# Mutating a minibinder against a bacterial S4 domain protein

The target is a bacterial RNA-binding S4 domain-containing protein. Its site spans helices, strands and loops, combining many acidic side chains with several basic and hydrophobic ones.

Target sequence: METIKLRETDEFIKLGQALKAAGLVESGVEAKEVIQDGMVTVNGEVDTRRGRKLYPGDTASFDGQEIKIEK

Starting binder, 93 residues: SLEGIRGLSKAEAKILIKILYKQLRALRKVIKKDPNNEAAIELFLSIKVEYNVAIKVLARYEGEEDAAEYYYDDGYYMSPVDRIIARYLRRQQ

Co-folded model of the target and the binder:
């Protein structure tokens, strides 16, 4: 489980940005590829949108690793 | 070679990116468990250079809109392994 604490000025983090921030992908280009291929879930459901907004309390999962968004 | 990578097709770049990604993921696990493993960090950095060149090749084919979304990363959010690598790099100065 990796936790991303949003900076005070951020209301959300986009899914692709979160994957990169957690070290699960090495670039935004790679994040786009894995998301669009349906390899990522948000709150238990596949989400193919790299721009999906993740708010505090949301979870994403990729490659057997989970990311939780917190404020 | 980096020059050889710059000449790859889109398909070839995708294949290379997948290979390098797996190597980088394995090294991230090693570095996380052993943050003082300088050999693993140096190997990671070497592979990352090739990965970044390959990614630039792929980005050429995918257009500026994807590149703009890529630029939204202002560097504020860093993984624990990225922090370890950054600390190592500062020590090398």
């Amino acid at each position: 489980m990796e936790t991303i604490k949003l900076r005070e000025t951020d209301e959300f983090i986009k899914l692709g940005q979160a994957l990169k921030a957690a070290g699960l992908v090495e670039s935004g280009v790679e994040a786009k590829e894995v998301i669009q291929d349906g390899m990522v879930t948000v709150n238990g459901e596949v989400d193919t949108r790299r721009g999906r907004k993740l708010y505090p309390g949301d979870t994403a999962s990729f490659d057997g690793q989970e990311i939780k968004i917190e404020k | 070679s980096l020059e050889g990578i710059r000449g790859l097709s889109k398909a070839e770049a995708k294949i290379l990116i997948k290979i390098l990604y797996k190597q980088l993921r394995a090294l991230r696990k090693v570095i996380k468990k052993d943050p003082n493993n300088e050999a693993a960090i140096e190997l990671f950095l070497s592979i990352k250079v090739e990965y970044n060149v390959a990614i630039k090749v792929l980005a050429r084919y995918e257009g500026e809109e994807d590149a703009a979304e890529y630029y939204y990363d202002d560097g504020y959010y860093m993984s624990p392994v990225d922090r370890i690598i950054a600390r190592y790099l500062r020590r090398q100065q």

All structures and binding effects here are computed, not measured, and may be mistaken. Each trial mutates the binder and is compared with the reference, the best design so far.

## 1. Leu24→Asp

Would one expect the Leu24→Asp variant to bind less well than the starting design?

Prediction: Yes, much weaker binding is expected. Leu24, in binder helix 2, rests against target Glu26. The variant cannot be placed reliably, so its contacts are unknown, but an acid beside that glutamate would plausibly replace packing with repulsion.

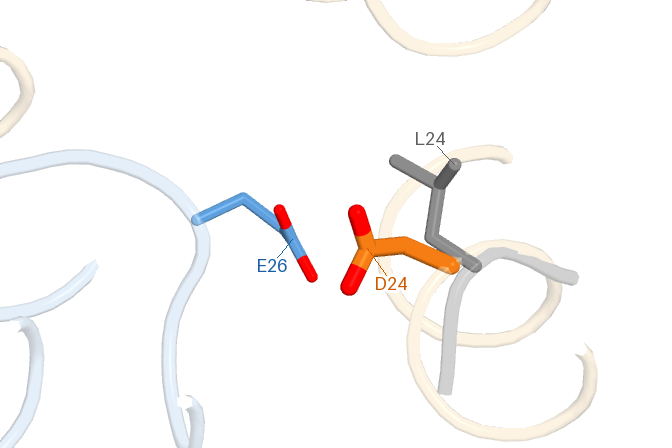
Leu24→Asp overlaid on the reference pose near target Glu26, with the old side chain gray, the new one orange and target residues blue. Here and below, any dashes link polar atoms that lie close in one sampled model; the description keeps to bonds found in a majority of the models.

## 2. Tyr77→Trp

Is Tyr77→Trp neutral as far as binding goes?

Prediction: No, it is predicted to be detrimental. This binder loop tyrosine lies against target Ile4, Leu6 and Ile13, hydrogen-bonding to target Asp10 and the Arg7 backbone. Tryptophan extends the packing but trades those bonds for one to the target's Lys5 backbone, suggesting that the hydroxyl matters more than extra surface.

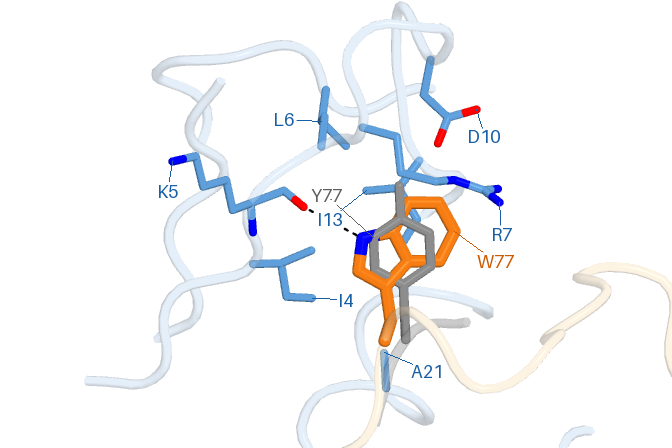
Tyr77→Trp among target Ile4, Lys5, Leu6, Arg7, Asp10 and Ile13.

## 3. Tyr21→Arg

What consequence does Tyr21→Arg have for binding?

Prediction: Modelled binding strengthens, and this variant becomes the reference. In helix 2, tyrosine touches target Leu24 and Glu30, hydrogen-bonding to the former's backbone. Arginine instead forms a salt bridge with target Glu30 and lies against target Phe62, while binder Ile17 and Ile55 also gain contact with that glutamate. A long, positive side chain appears to suit this acidic patch.

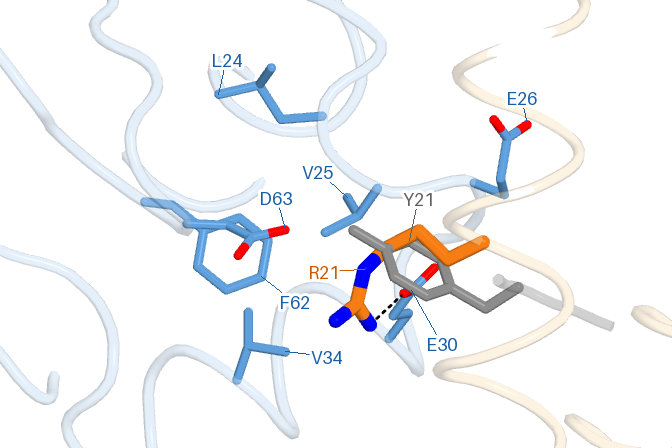
Tyr21→Arg beside target Leu24, Glu30, Phe62 and Asp63.

## 4. Tyr76→Gly

Does Tyr76→Gly tend to improve or spoil binding?

Prediction: It is expected to spoil it. The loop tyrosine leans on target Arg7, which glycine scarcely reaches. The binder shifts, forming new salt bridges but losing the one between its Lys14 and target Glu33, along with some helix 2 packing. The ring may help hold the binder in position.

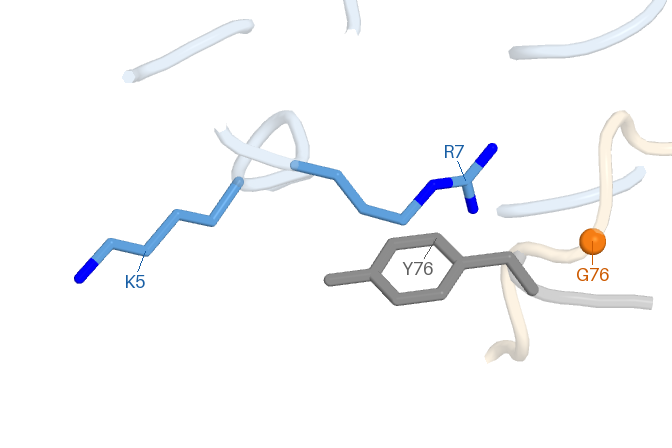
Tyr76→Gly near target Lys5 and Arg7.

## 5. Arg25→Ile

Would one anticipate weaker binding from Arg25→Ile than from the reference?

Prediction: Yes, weaker binding is anticipated. Arg25, in helix 2, pairs with target Asp63 and hydrogen-bonds to the target's Leu24 backbone. Isoleucine can do neither and only grazes the surface. Binder Arg21 and Lys22 take up the aspartate, apparently without making up the loss.

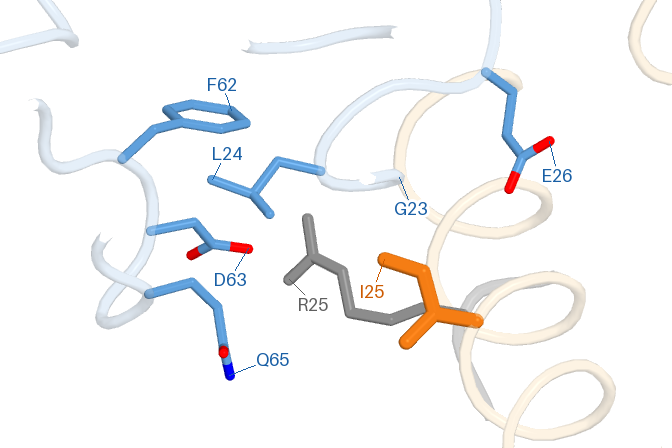
Arg25→Ile near target Gly23, Leu24, Glu26 and Asp63.

## 6. Ala67→Gly

Is Ala67→Gly a neutral change for binding?

Prediction: No, it is computed to be beneficial, and Gly67 joins Arg21 in the reference. The loop alanine only brushes target Val29, and glycine makes no lasting contact. Binder Lys48 loses its hydrogen bond to the target's Glu26 backbone. These contacts do not explain the gain; greater backbone freedom is one possibility.

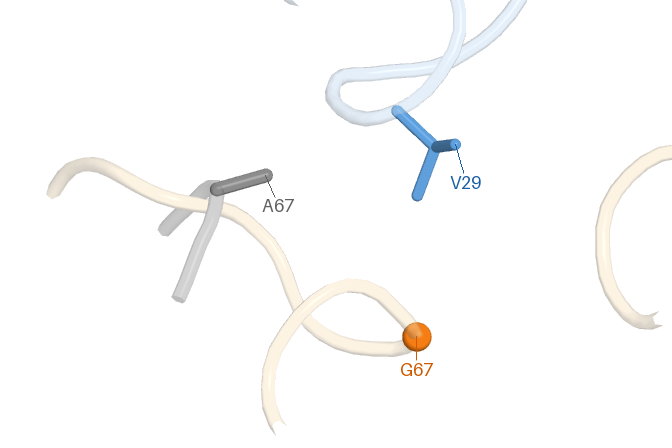
Ala67→Gly near target Val29, with the old binder overlaid on the new pose.

## 7. Asp73→Gln

What does Asp73→Gln do to binding?

Prediction: Computed binding weakens. The loop aspartate forms a salt bridge with target Lys20, whereas neutral glutamine rests against target Gln17. Binder Lys48 regains its hydrogen bond, but losing the charge pair probably costs more.

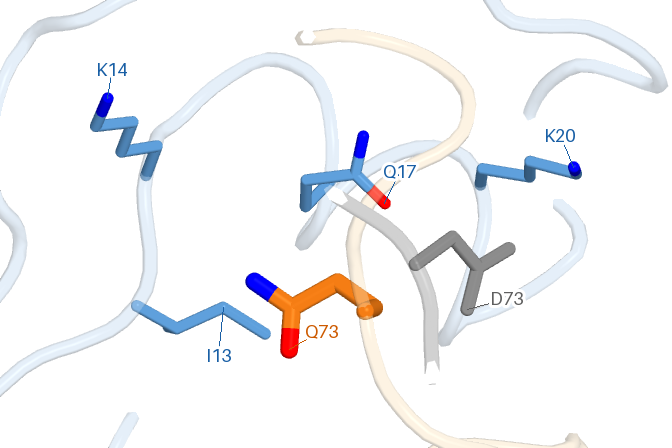
Asp73→Gln beside target Gln17 and Lys20.

## 8. Glu64→Leu

Is Glu64→Leu likely to help or harm binding?

Prediction: It seems to do neither in the model, so the reference keeps Glu64. This loop glutamate has no stable partner, while leucine reaches target Val29 and Lys32. The added hydrophobic contact is apparently insufficient alone.

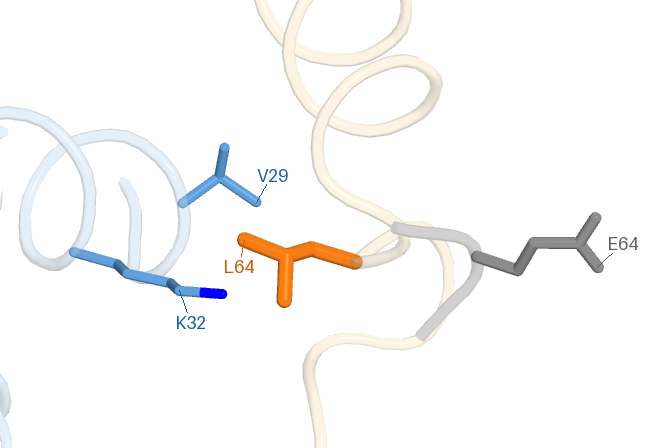
Glu64→Leu beside target Val29 and Lys32, with the old binder overlaid on the new pose.

## 9. Tyr71→Asn

Should the Tyr71→Asn variant bind less well than the reference?

Prediction: No, comparable binding is anticipated, and the reference stands. The loop tyrosine lies against target Gln17, which asparagine hardly touches. Neighbouring binder Tyr72 picks up that contact, which may compensate.

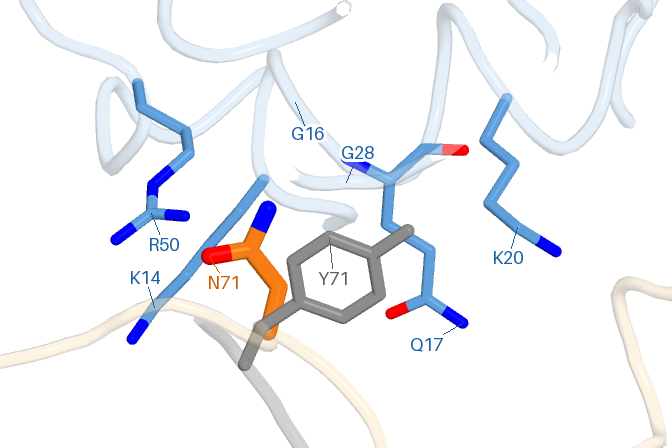
Tyr71→Asn near target Gly16, Gln17 and Lys20.

## 10. Arg21→Lys

As far as binding goes, is Arg21→Lys neutral?

Prediction: No, a detrimental effect is predicted. Lysine keeps the salt bridge from helix 2 to target Glu30 but loses contact with target Phe62. Binder Lys14 also loses its bridges to target Glu33 and Asp37. Charge alone seems insufficient: of tyrosine, lysine and arginine, only the favored arginine combines the salt bridge with packing against the phenylalanine.

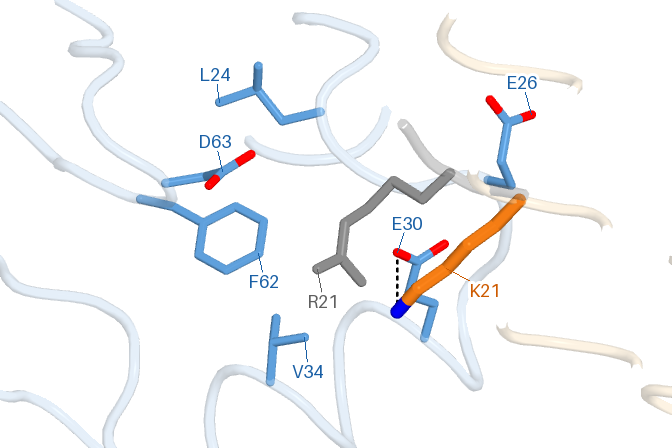
Arg21→Lys beside target Glu30, Phe62 and Asp63.

## 11. Arg21→Phe/Tyr51→Arg/Ile55→Arg/Tyr76→Glu

What consequence does Arg21→Phe/Tyr51→Arg/Ile55→Arg/Tyr76→Glu have for binding?

Prediction: Modelled binding becomes far weaker. In the reference, binder Arg21 pairs with target Glu30, and binder Tyr76 meets target Arg7. Tyr51 and Ile55, in binder helix 3, together cover target Glu26, Ser27, Val29 and Glu30. No dependable placement emerges for the variant. Disturbing so much of the interface is the likely cause, but no single mutation can be blamed.

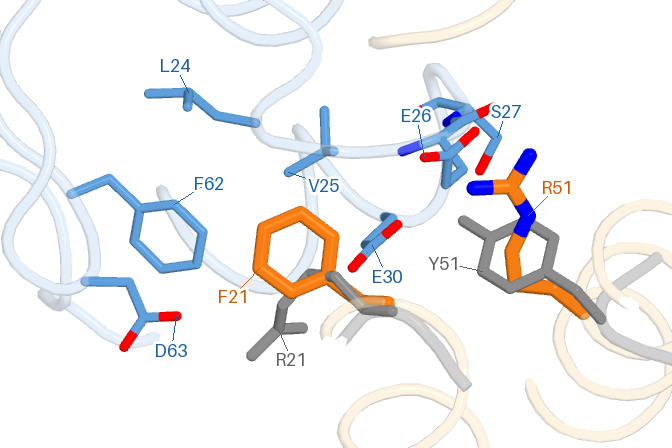
Arg21→Phe/Tyr51→Arg overlaid on the reference pose near target Glu26, Ser27, Glu30 and Phe62.

## 12. Lys14→Tyr/Arg25→Glu/Lys32→Ala/Glu69→Ala

Does Lys14→Tyr/Arg25→Glu/Lys32→Ala/Glu69→Ala tend to improve or spoil binding?

Prediction: It is expected to spoil it severely. In binder helix 2, Tyr14 replaces salt bridges to target Glu33 and Asp37 with hydrogen bonds, and Glu25 faces target Asp63 with a like charge. Binder Ala32 gives up a glancing contact with target Glu2, and the loop's Ala69 loses a hydrogen bond to the target's Gly28 backbone. Poorer charge matching is a reasonable explanation, though the mutations are not tested separately.

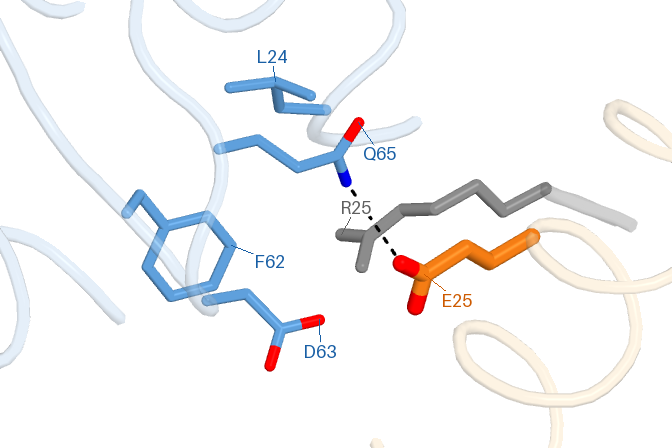
Arg25→Glu near target Leu24, Phe62, Asp63 and Gln65.

## 13. Asp66→Pro

Would one expect Asp66→Pro to weaken binding relative to the reference?

Prediction: No, similar binding is expected, and the mutation is not kept. The loop aspartate pairs with target Lys32, while proline has no persistent contact. This particular salt bridge appears dispensable.

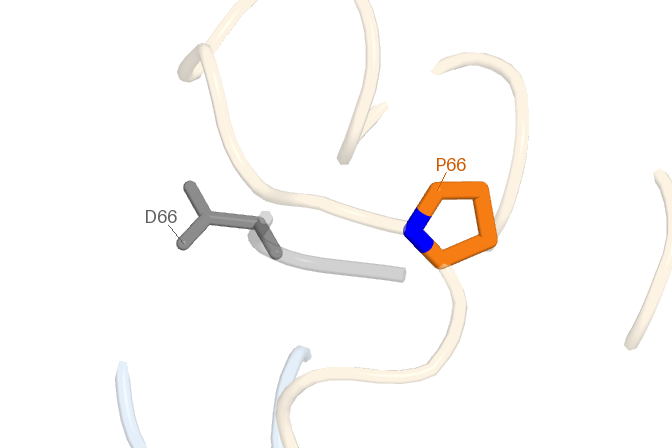
Asp66→Pro, with the old binder overlaid on the new pose and no target residue close enough to draw.

## 14. Ile17→Asn/Tyr51→Phe/Ala59→Ile/Asp74→Ser

Is Ile17→Asn/Tyr51→Phe/Ala59→Ile/Asp74→Ser neutral for binding?

Prediction: No, it is predicted to be highly detrimental. In binder helix 3, Phe51 still touches target Glu26 and Glu30 but lacks the hydroxyl that bonds to target Ser27 and Glu30; Ile59, like alanine, meets target Val29. Binder Asn17 loses helix 2 packing against target Glu30, and the loop's Ser74 loses the salt bridge to target Arg7. The missing polar contacts may matter most, but their shares cannot be separated.

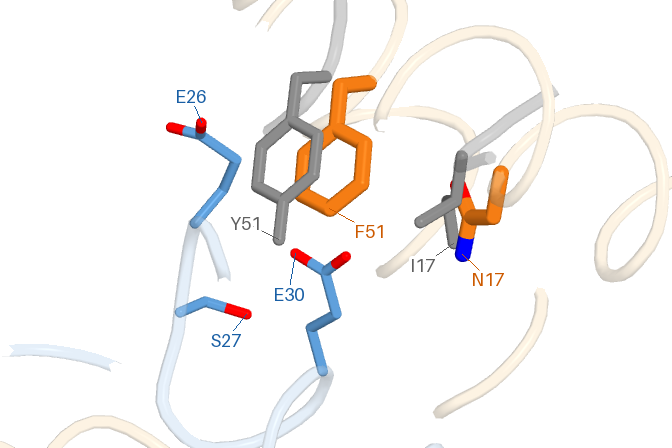
Tyr51→Phe/Ile17→Asn around target Glu26, Ser27 and Glu30.

## 15. Phe44→His

How does Phe44→His affect binding?

Prediction: Computed binding becomes much weaker. Both side chains at this helix 3 position only skim target Glu26, and binder Ala59 loses contact with target Val29. The contacts do not account for so large an effect; phenylalanine may support the binder's own fold.

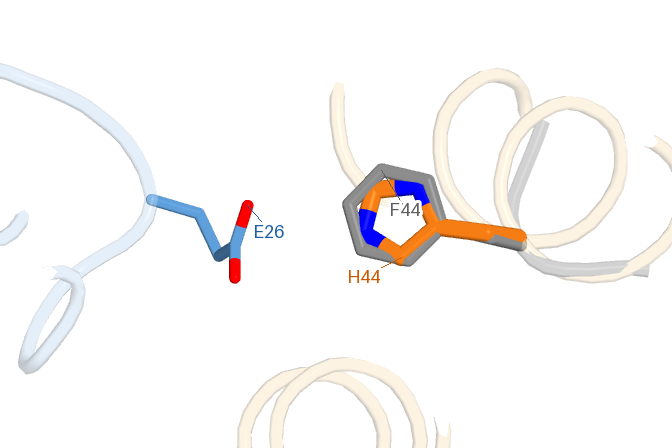
Phe44→His near target Glu26.

## 16. Lys22→His/Glu62→Met/Glu64→Leu/Gly75→Pro

Is Lys22→His/Glu62→Met/Glu64→Leu/Gly75→Pro likely to help or harm binding?

Prediction: It is expected to help, and all four mutations enter the reference. In binder helix 3, Met62 removes a negative charge near target Glu33 and settles against that residue and target Lys32. At previously unengaged binder positions, His22 hydrogen-bonds to target Asp63 and Leu64 covers target Val29 and Lys32. The loop's Pro75, like glycine, has no lasting contact, though nearby binder Tyr72 gains packing against target Gly16, Gln17 and Lys20.

Relieved repulsion and broader packing plausibly contribute. Leu64 alone is neutral in trial 8, so the gain appears to need at least one of the other mutations.

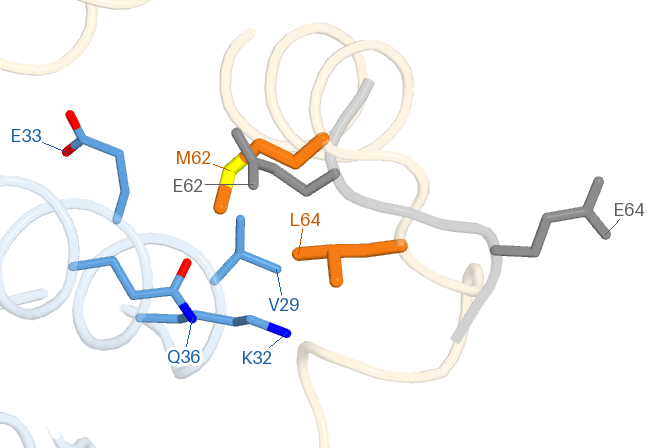
Glu62→Met/Glu64→Leu beside target Val29, Lys32, Glu33 and Gln36.

## 17. Leu58→Arg

Would one anticipate the Leu58→Arg variant binding less well than the reference?

Prediction: Yes, weaker binding is anticipated. Leu58, in helix 3, rests against target Glu33. Arginine keeps that contact and adds a salt bridge, so the contacts do not explain the decline. The cost of desolvating and ordering a long, charged side chain might outweigh the new pairing.

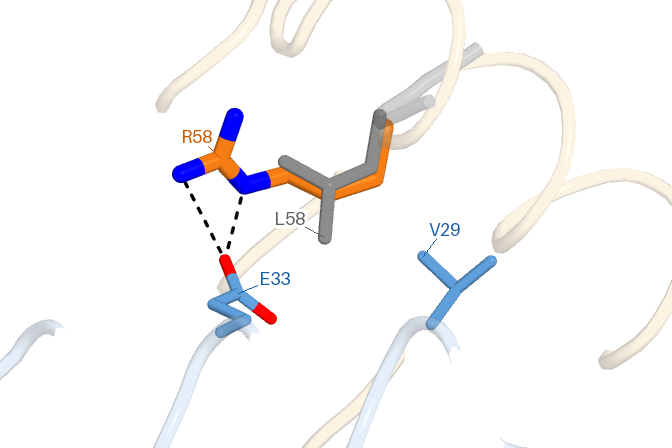
Leu58→Arg beside target Val29 and Glu33.

## The best design and what the target wants

The best design comes from trial 16 and carries Tyr21→Arg/Lys22→His/Glu62→Met/Glu64→Leu/Ala67→Gly/Gly75→Pro. It is predicted to bind far better than the start, with a confidently modelled interface.

Final sequence: SLEGIRGLSKAEAKILIKILRHQLRALRKVIKKDPNNEAAIELFLSIKVEYNVAIKVLARYMGLEDGAEYYYDDPYYMSPVDRIIARYLRRQQ

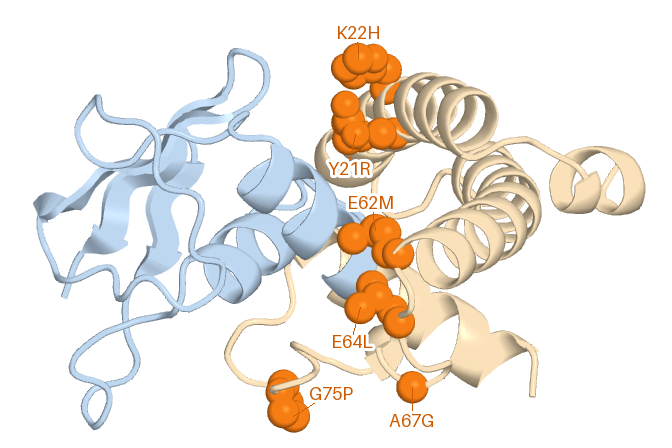
The final complex, with the target pale blue, the binder pale orange and side chains that differ from the start as orange spheres.

The predictions favor a positive face on binder helix 2. Its Arg21 bridges target Glu30 and Asp63 while lying against target Phe62, and its Arg25 engages target Asp63 and the Leu24 backbone. Binder Lys14 and Arg28 add further salt bridges, though neither is tested alone. Binder position 24 does much better with leucine than with an acid.

On binder helix 3, they favor largely uncharged packing: Tyr51, with its hydrogen-bonding hydroxyl, and Ile55, Leu58 and Met62, extended by the loop's Leu64, cover the target from Glu26 to Glu33. Much of this evidence comes from combined mutations. Binder Phe44 is worth keeping despite its minimal contact.

In the binder loop, they favor Tyr76 and Tyr77 against the target's N-terminal segment, aspartate at 73 and glycine at 67. They argue against placing acids opposite the target's acids, replacing the key arginines or anchoring tyrosines even with similar residues, and assuming that an extra contact or salt bridge must help.